The target is a putative bacterial pre-16S rRNA nuclease.

Target sequence: MAFFMEKGRILAIDYGERRVGLAITDPMQIIASGLTTLAVENDRHAANQIAQIISKEDVTEIIIGLPIAPSGEATEKTRTVNQFISILKEKTALPIIPWEERFSTVSAQRLLIEAEEKKKRRTKEKIDTLAALVILQHYLDYLRLHPKK

Starting binder sequence: PRLSLFEYARLIGYAGFRASVVYERRGMSREEIRRENEALEELLRELFDGDYSYEEAKRRVSEYLEELARR

Co-folded model of the target and the binder:
Amino acid sequence: MAFFMEKGRILAIDYGERRVGLAITDPMQIIASGLTTLAVENDRHAANQIAQIISKEDVTEIIIGLPIAPSGEATEKTRTVNQFISILKEKTALPIIPWEERFSTVSAQRLLIEAEEKKKRRTKEKIDTLAALVILQHYLDYLRLHPKK
Amino acid sequence: PRLSLFEYARLIGYAGFRASVVYERRGMSREEIRRENEALEELLRELFDGDYSYEEAKRRVSEYLEELARR
């Protein structure tokens, strides 16, 4: 009972067609932090880069933001993310959990851009990483109320 | 502002999760959710602009949402 059980790291993905924001937990899945933003040429290039990170960082679970229209219906962005998930499943057997967001990635990015301007920060890549961190923090808080068995 | 951008991102994620729990429990309409999301964004801006630690900011979000749950 006194042994610490490493669960592996959770990787969160904020998918974009040209840039993919990434955030990751520690091996005990307690603290979320930003990882990086990938510049990608296409979905297969993105999936290959993510597969390398999965191995390098000892990732055991993947969550990916799934944008849903305020109406609750699937959009073209929803379909694009689902297509990417299918490609990513070809590269890894890890669980990939689509994470639906009521407080949309667009709203989070707006708040983060405003905050970055107030701190005189200018890099677009950092915003995408921070958006992935929003997703991951939301998921970790969900897990605290719904622990895995 | 006292919150780092990383702390602010975590706060936004926390707020989004807690808000979604309240919205579901109250069975809020899309229009009600839209209005409350706008109010939540304003709260988050206030917390970023102010002199709050991450834990103080989380407490303020929790207090706001607990009050919302009782309406």

All structures and binding effects described here were predicted by computer, not measured in experiments.

Serine in place of the binder's Arg10 was predicted to weaken binding greatly. From the first helix, the arginine had hydrogen-bonded to the backbone of target Ala32 and lain against target Leu133 and Gln137. Serine lost the bond and only grazed the other residues, probably because it was too short. The starting binder remained the working design.

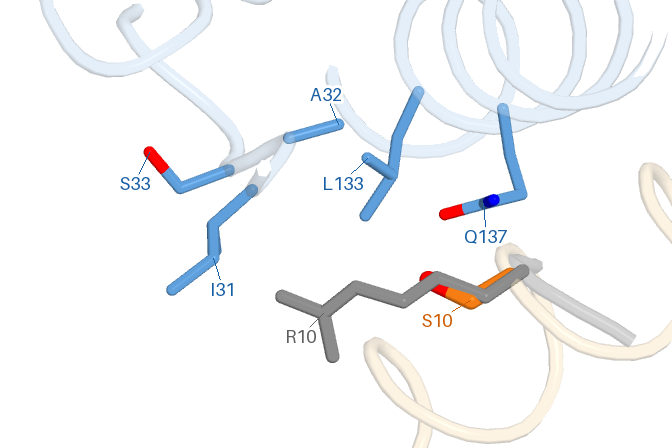
Serine (orange) in place of Arg10 (gray), with target residues in blue, including Ala32, Leu133 and Gln137. Each close-up shows one of several predicted models, with close polar atoms joined by dashes; the text counts only contacts that most of the models share.

Lysine in place of the binder's Ile12 brought a large predicted loss and was dropped. Isoleucine had nestled among target Phe103, Ala108, Leu111, Leu112 and Val134. The variant could not be placed reliably on the target, so its contacts were unknown, but burying a charge among such nonpolar side chains would likely be costly.

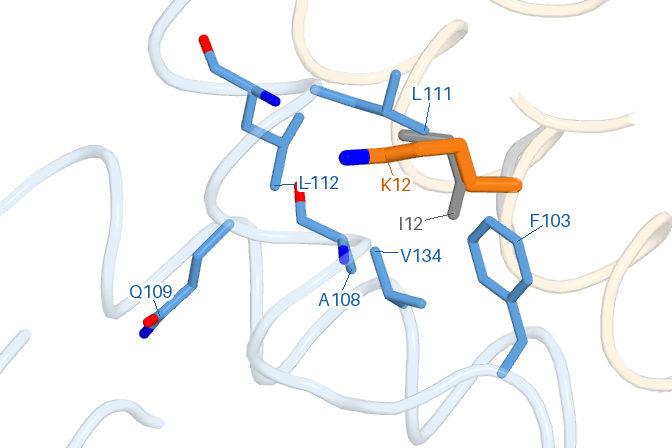
Lysine in place of Ile12, overlaid on the earlier pose, near target Phe103, Leu111, Leu112 and Val134.

With aspartate in place of Asn37, in the binder's second helix, predicted binding was stronger. Asparagine had rested on target Phe103, whereas the similarly sized but negative aspartate formed a salt bridge with target Arg102. Binder Tyr23 also came against Arg102. These additions apparently outweighed the loss of binder Ile12's contacts with target Phe103 and Ala108, and of binder Glu41's hydrogen bond to target Ser107. This variant became the working design.

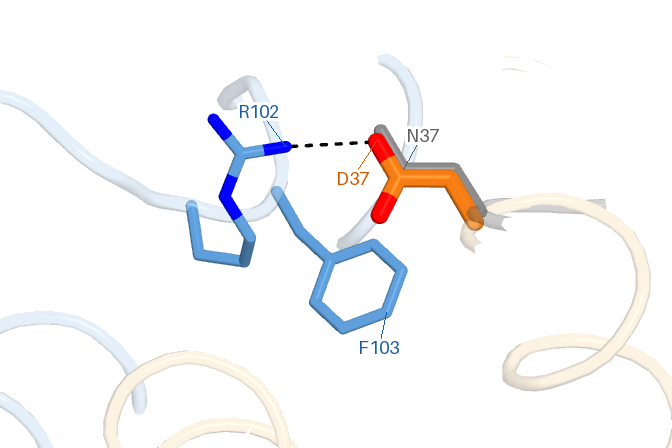
Aspartate in place of Asn37, with target Arg102 and Phe103.

Valine in place of the binder's Leu5 was predicted to destabilize the complex and was not kept. Leucine, early in the first helix, had touched target Ala115, Glu116, Lys119, Thr123 and Leu130. Valine no longer reached Lys119 or Thr123, suggesting that the smaller side chain left this site underfilled.

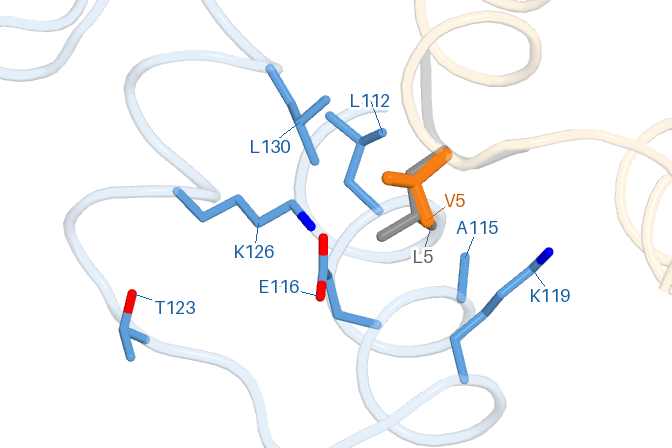
Valine in place of Leu5, with target Ala115, Glu116, Lys119, Thr123 and Leu130.

A large predicted loss followed from aspartate in place of the binder's Ser20, so serine stayed. Both side chains only brushed target Arg102 and His138, and the contacts did not explain the result. One possibility was that the charge became partly shielded from water without gaining a salt bridge in return.

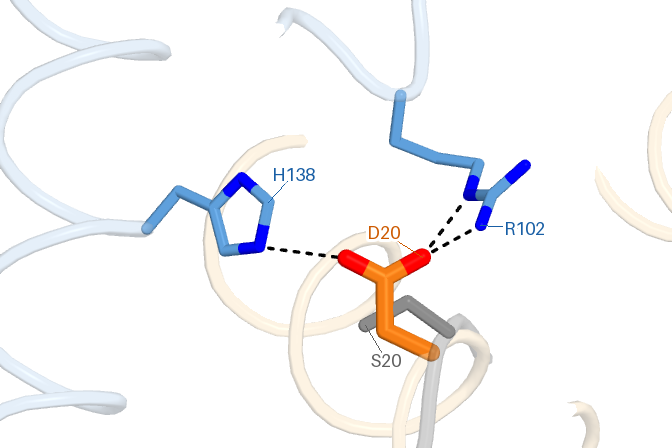
Aspartate in place of Ser20, with target Arg102 and His138.

Glycine in place of the binder's Ala15 was predicted to weaken binding and was set aside. Alanine had just grazed target Phe103, and glycine made no lasting contact. So small a change at the interface suggested another cause: glycine's flexibility may have loosened the first helix.

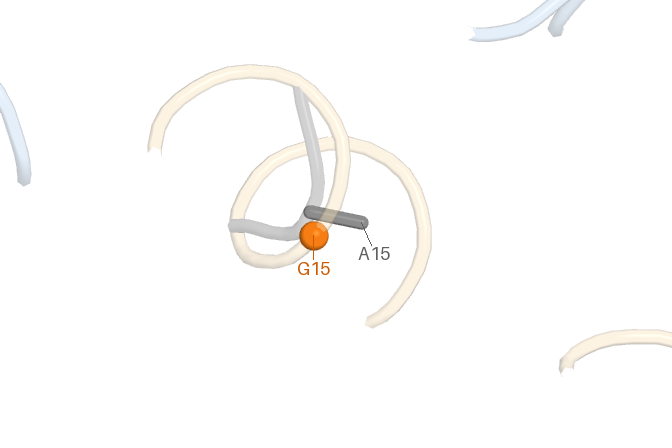
Glycine in place of Ala15, with no target residue near enough to be drawn.

Isoleucine in place of the binder's Leu5 left predicted binding about the same, and leucine was retained. Like valine, it lost target Lys119 and Thr123 while keeping Ala115, Glu116 and Leu130, but it also reached Leu112. Elsewhere, binder Arg30 lost its hydrogen bond to the backbone of target Ser71. Since isoleucine and valine branch alike, nonpolar bulk seemed to matter more here than shape.

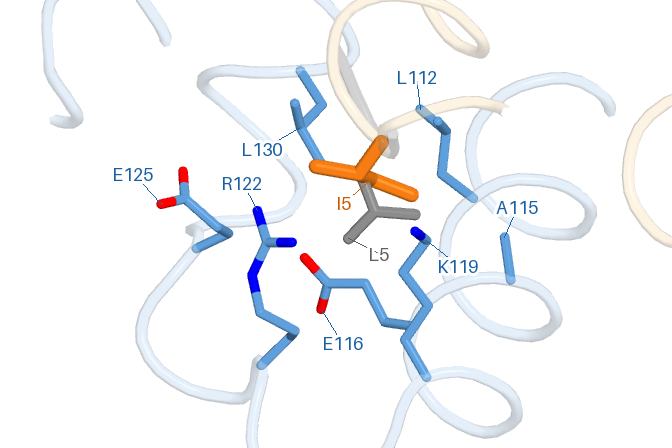
Isoleucine in place of Leu5, with target Leu112, Ala115, Glu116 and Leu130.

Alanine in place of the binder's Phe17 was predicted to stabilize the complex. The ring had lain against target His138, Asp141, Tyr142 and Leu145, and alanine kept all but Leu145. Binder Arg18 and Val21 now met that leucine, with Val21 also reaching target His146. Removing the ring may have let the first helix settle closer, although binder Tyr23's contact and Asp37's salt bridge with target Arg102 both disappeared. This variant, which still carried Asp37, became the working design.

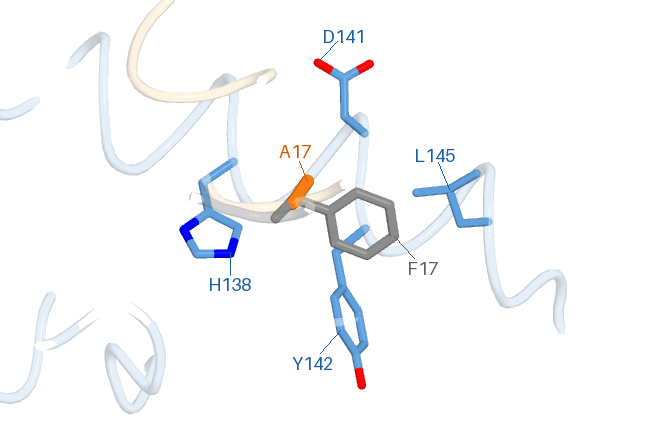
Alanine in place of Phe17, with target His138, Asp141, Tyr142 and Leu145.

Tyrosine in place of the binder's Arg18 made little difference to predicted binding and was not adopted. Either side chain leaned on target Leu145, and binder Val21 added a contact with target Tyr142. An aromatic ring apparently covered the leucine about as well as arginine's hydrocarbon stem.

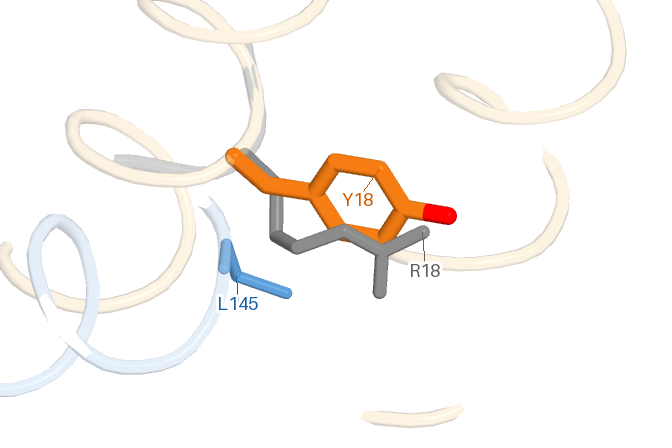
Tyrosine in place of Arg18, with target Leu145.

Predicted binding was essentially unchanged with threonine in place of the binder's Glu41. Glutamate, in the second helix, had formed a salt bridge with target Arg110 and touched Leu111. Threonine gave up the bridge but met both Phe103 and Leu111 of the target, perhaps an even trade. The working design kept glutamate.

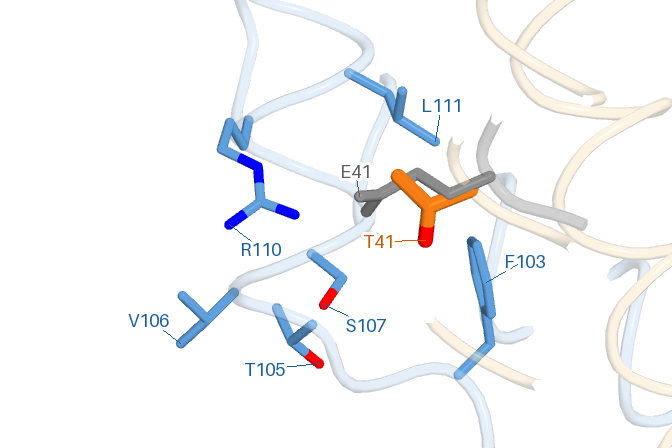
Threonine in place of Glu41, with target Phe103, Arg110 and Leu111.

Threonine in place of the binder's Phe48 was predicted to destabilize the complex severely and was discarded. Phenylalanine, late in the second helix, had rested against target Ala115, Lys118 and Lys119. In the variant the binder shifted, leaving threonine in faint contact with target Val106. The backbones of binder Pro1 and Leu3 lost their hydrogen bonds to target Lys119 and moved toward Arg110, while binder Leu5 left target Ala115. The loss probably reflected this wider rearrangement.

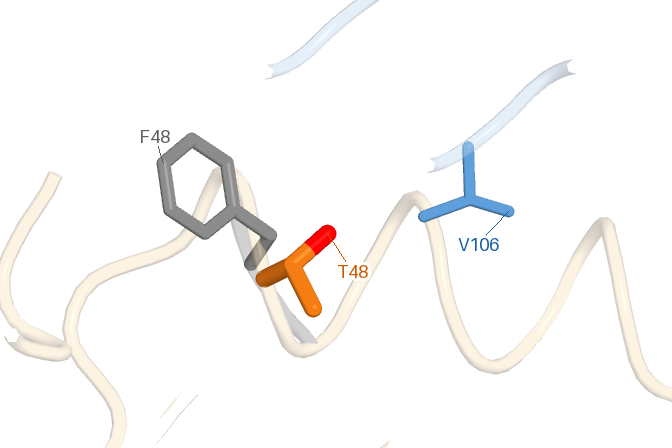
Threonine in place of Phe48, with the old binder overlaid on the new pose, near target Val106.

Methionine in place of the binder's Arg45 gave a predicted loss, so arginine remained. Arginine had touched target Leu111 and formed a salt bridge with Glu114, despite lying near the target's positive Arg110. Methionine kept only Leu111, and binder Asp37 lost contact with target Phe103. The salt bridge was apparently worth more than relief from the nearby like charge.

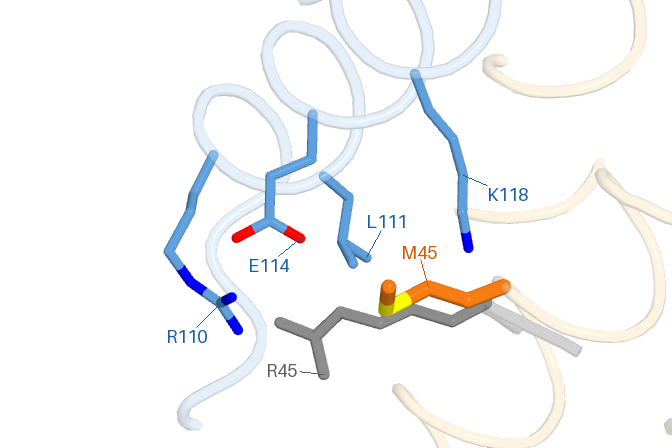
Methionine in place of Arg45, with target Arg110, Leu111 and Glu114.

With lysine in place of the binder's Arg45, predicted binding held roughly steady. Lysine preserved both the contact with target Leu111 and the salt bridge with Glu114, without the close approach to Arg110. Set beside methionine, it pointed to positive charge as the useful feature here. The working design was left as it was.

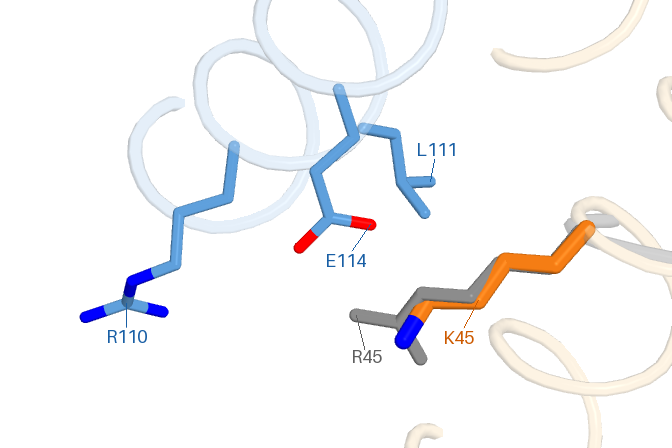
Lysine in place of Arg45, with target Arg110, Leu111 and Glu114.

Tyrosine in place of the binder's Leu44 produced no clear predicted gain or loss and was not carried forward. Both residues sat against target Leu111, so there seemed to be room for a ring but no reward for it. Elsewhere, binder Phe6, Ile12 and Arg18 lost touch with target Glu125, Leu112 and Leu145, respectively.

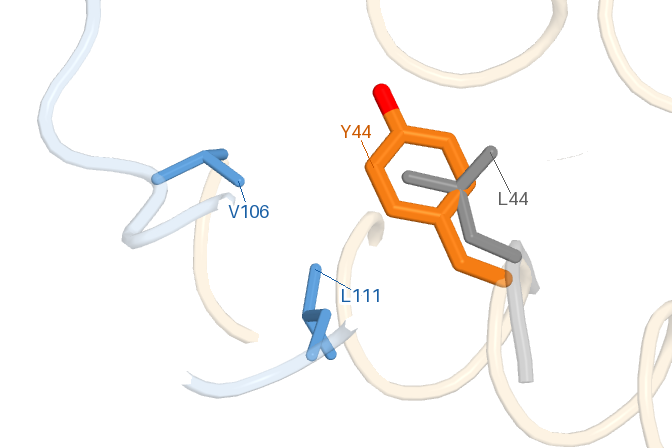
Tyrosine in place of Leu44, with target Val106 and Leu111.

Predicted binding was much weaker with arginine in place of the binder's Ala9, and alanine stayed. Its methyl group had fitted against target Leu130 and Leu133. No dependable pose emerged for the variant, but a long, charged side chain was probably too much for this snug, nonpolar spot.

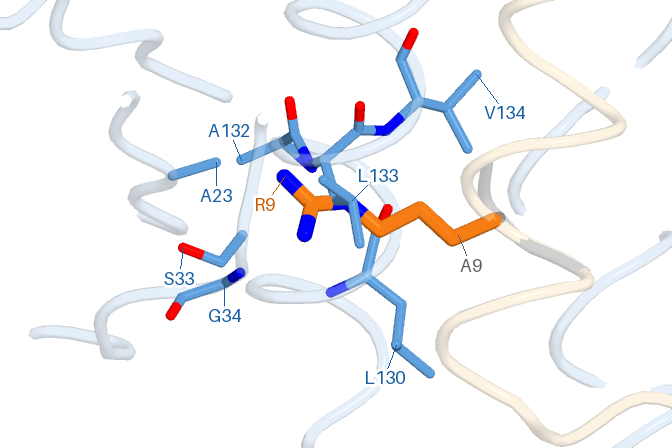
Arginine in place of Ala9, overlaid on the earlier pose, near target Leu130, Leu133 and Val134.

Tyrosine in place of the binder's Phe6 had little effect on predicted binding and was passed over. The ring still lay on target Leu130 and Leu133, though no longer on Glu125, while binder Arg10 and Asp37 lost contact with target Leu133 and Phe103, respectively. Covering the leucines seemed to be the ring's main job, with or without a hydroxyl.

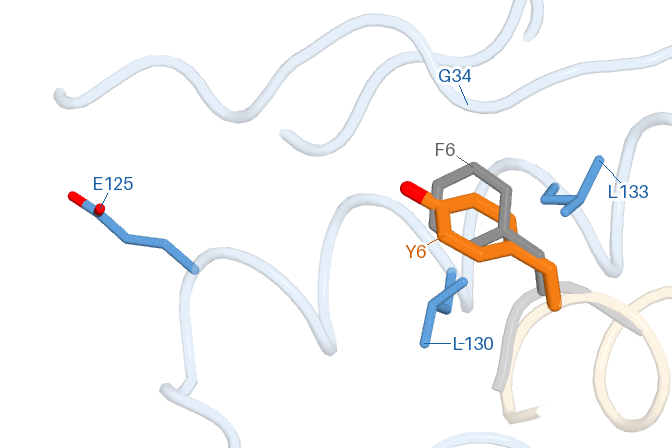
Tyrosine in place of Phe6, with target Glu125, Leu130 and Leu133.

Alanine in place of the binder's Phe48 left predicted binding nearly unchanged and was not kept. It only skimmed target Ala115 and lost Lys118 and Lys119. Binder Pro1 also lost its hydrogen bond to target Lys119, and binder Phe6 its contact with target Glu125. The ring thus appeared dispensable, so its absence alone could not explain the threonine result. Threonine's polar, branched side chain, less suited to a helix, may have been responsible.

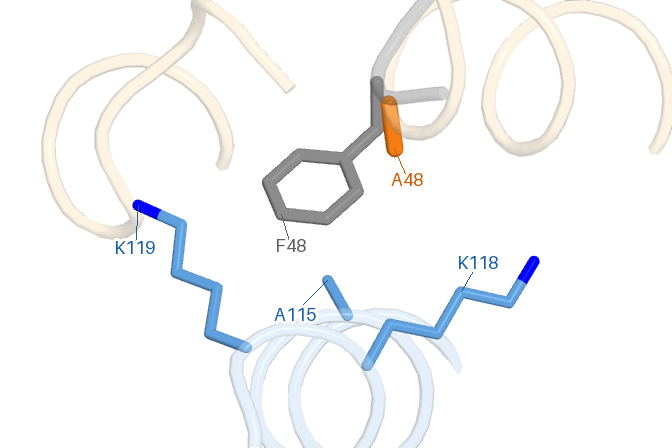
Alanine in place of Phe48, with target Ala115, Lys118 and Lys119.

Histidine in place of the binder's Tyr23 was predicted to be roughly neutral, and tyrosine remained. In the working design this first-helix residue had no persistent target contact, and histidine only brushed target Arg102. Binder Glu24 gained a hydrogen bond to target His146, without evident benefit.

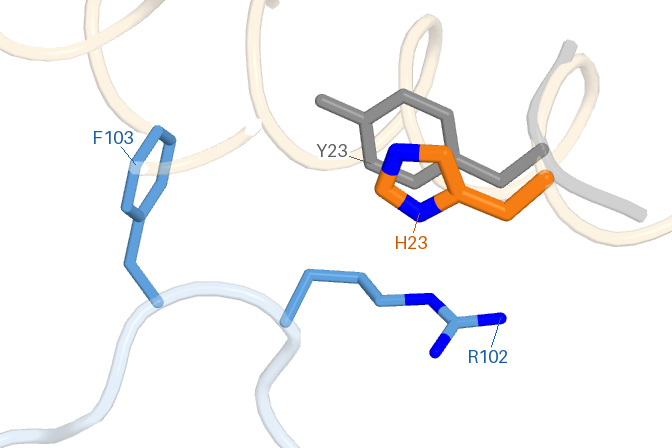
Histidine in place of Tyr23, with target Arg102 and Phe103.

The best design overall carried aspartate in place of Asn37 and alanine in place of Phe17. Its predicted binding was far stronger than the starting binder's, and its interface was modelled with confidence. Binder Asp37 now rested on target Phe103, while binder Glu24 formed the salt bridge with target Arg102 and a hydrogen bond with Tyr142.

Final binder sequence: PRLSLFEYARLIGYAGARASVVYERRGMSREEIRREDEALEELLRELFDGDYSYEEAKRRVSEYLEELARR

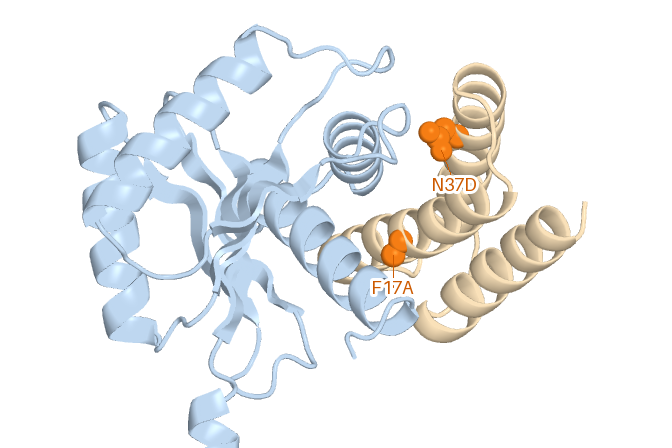
The final complex, with the target in pale blue, the binder in pale orange and the side chains that differ from the start as orange spheres.

Taken together, the predictions favored a first helix that fitted closely against the target's nonpolar patch of Leu111, Leu112, Leu130, Leu133 and Val134. On the binder, that meant leucine or isoleucine at position 5, an aromatic ring at 6, a small residue at 9 and a nonpolar one at 12, with arginine at 10 reaching the backbone of target Ala32. Alanine was preferred to phenylalanine at binder position 17, facing target His138, Asp141 and Tyr142. In the second helix, they favored aspartate at 37, near target Arg102 and Phe103, and a positive side chain at 45 for target Glu114. Binder positions 18, 23, 41 and 44 tolerated the replacements tried, and 48 tolerated alanine. The predictions argued against long positive side chains at binder positions 9 and 12, shortening the residue at 5 or 10, glycine at 15, aspartate at 20, removing the charge at 45, and threonine at 48.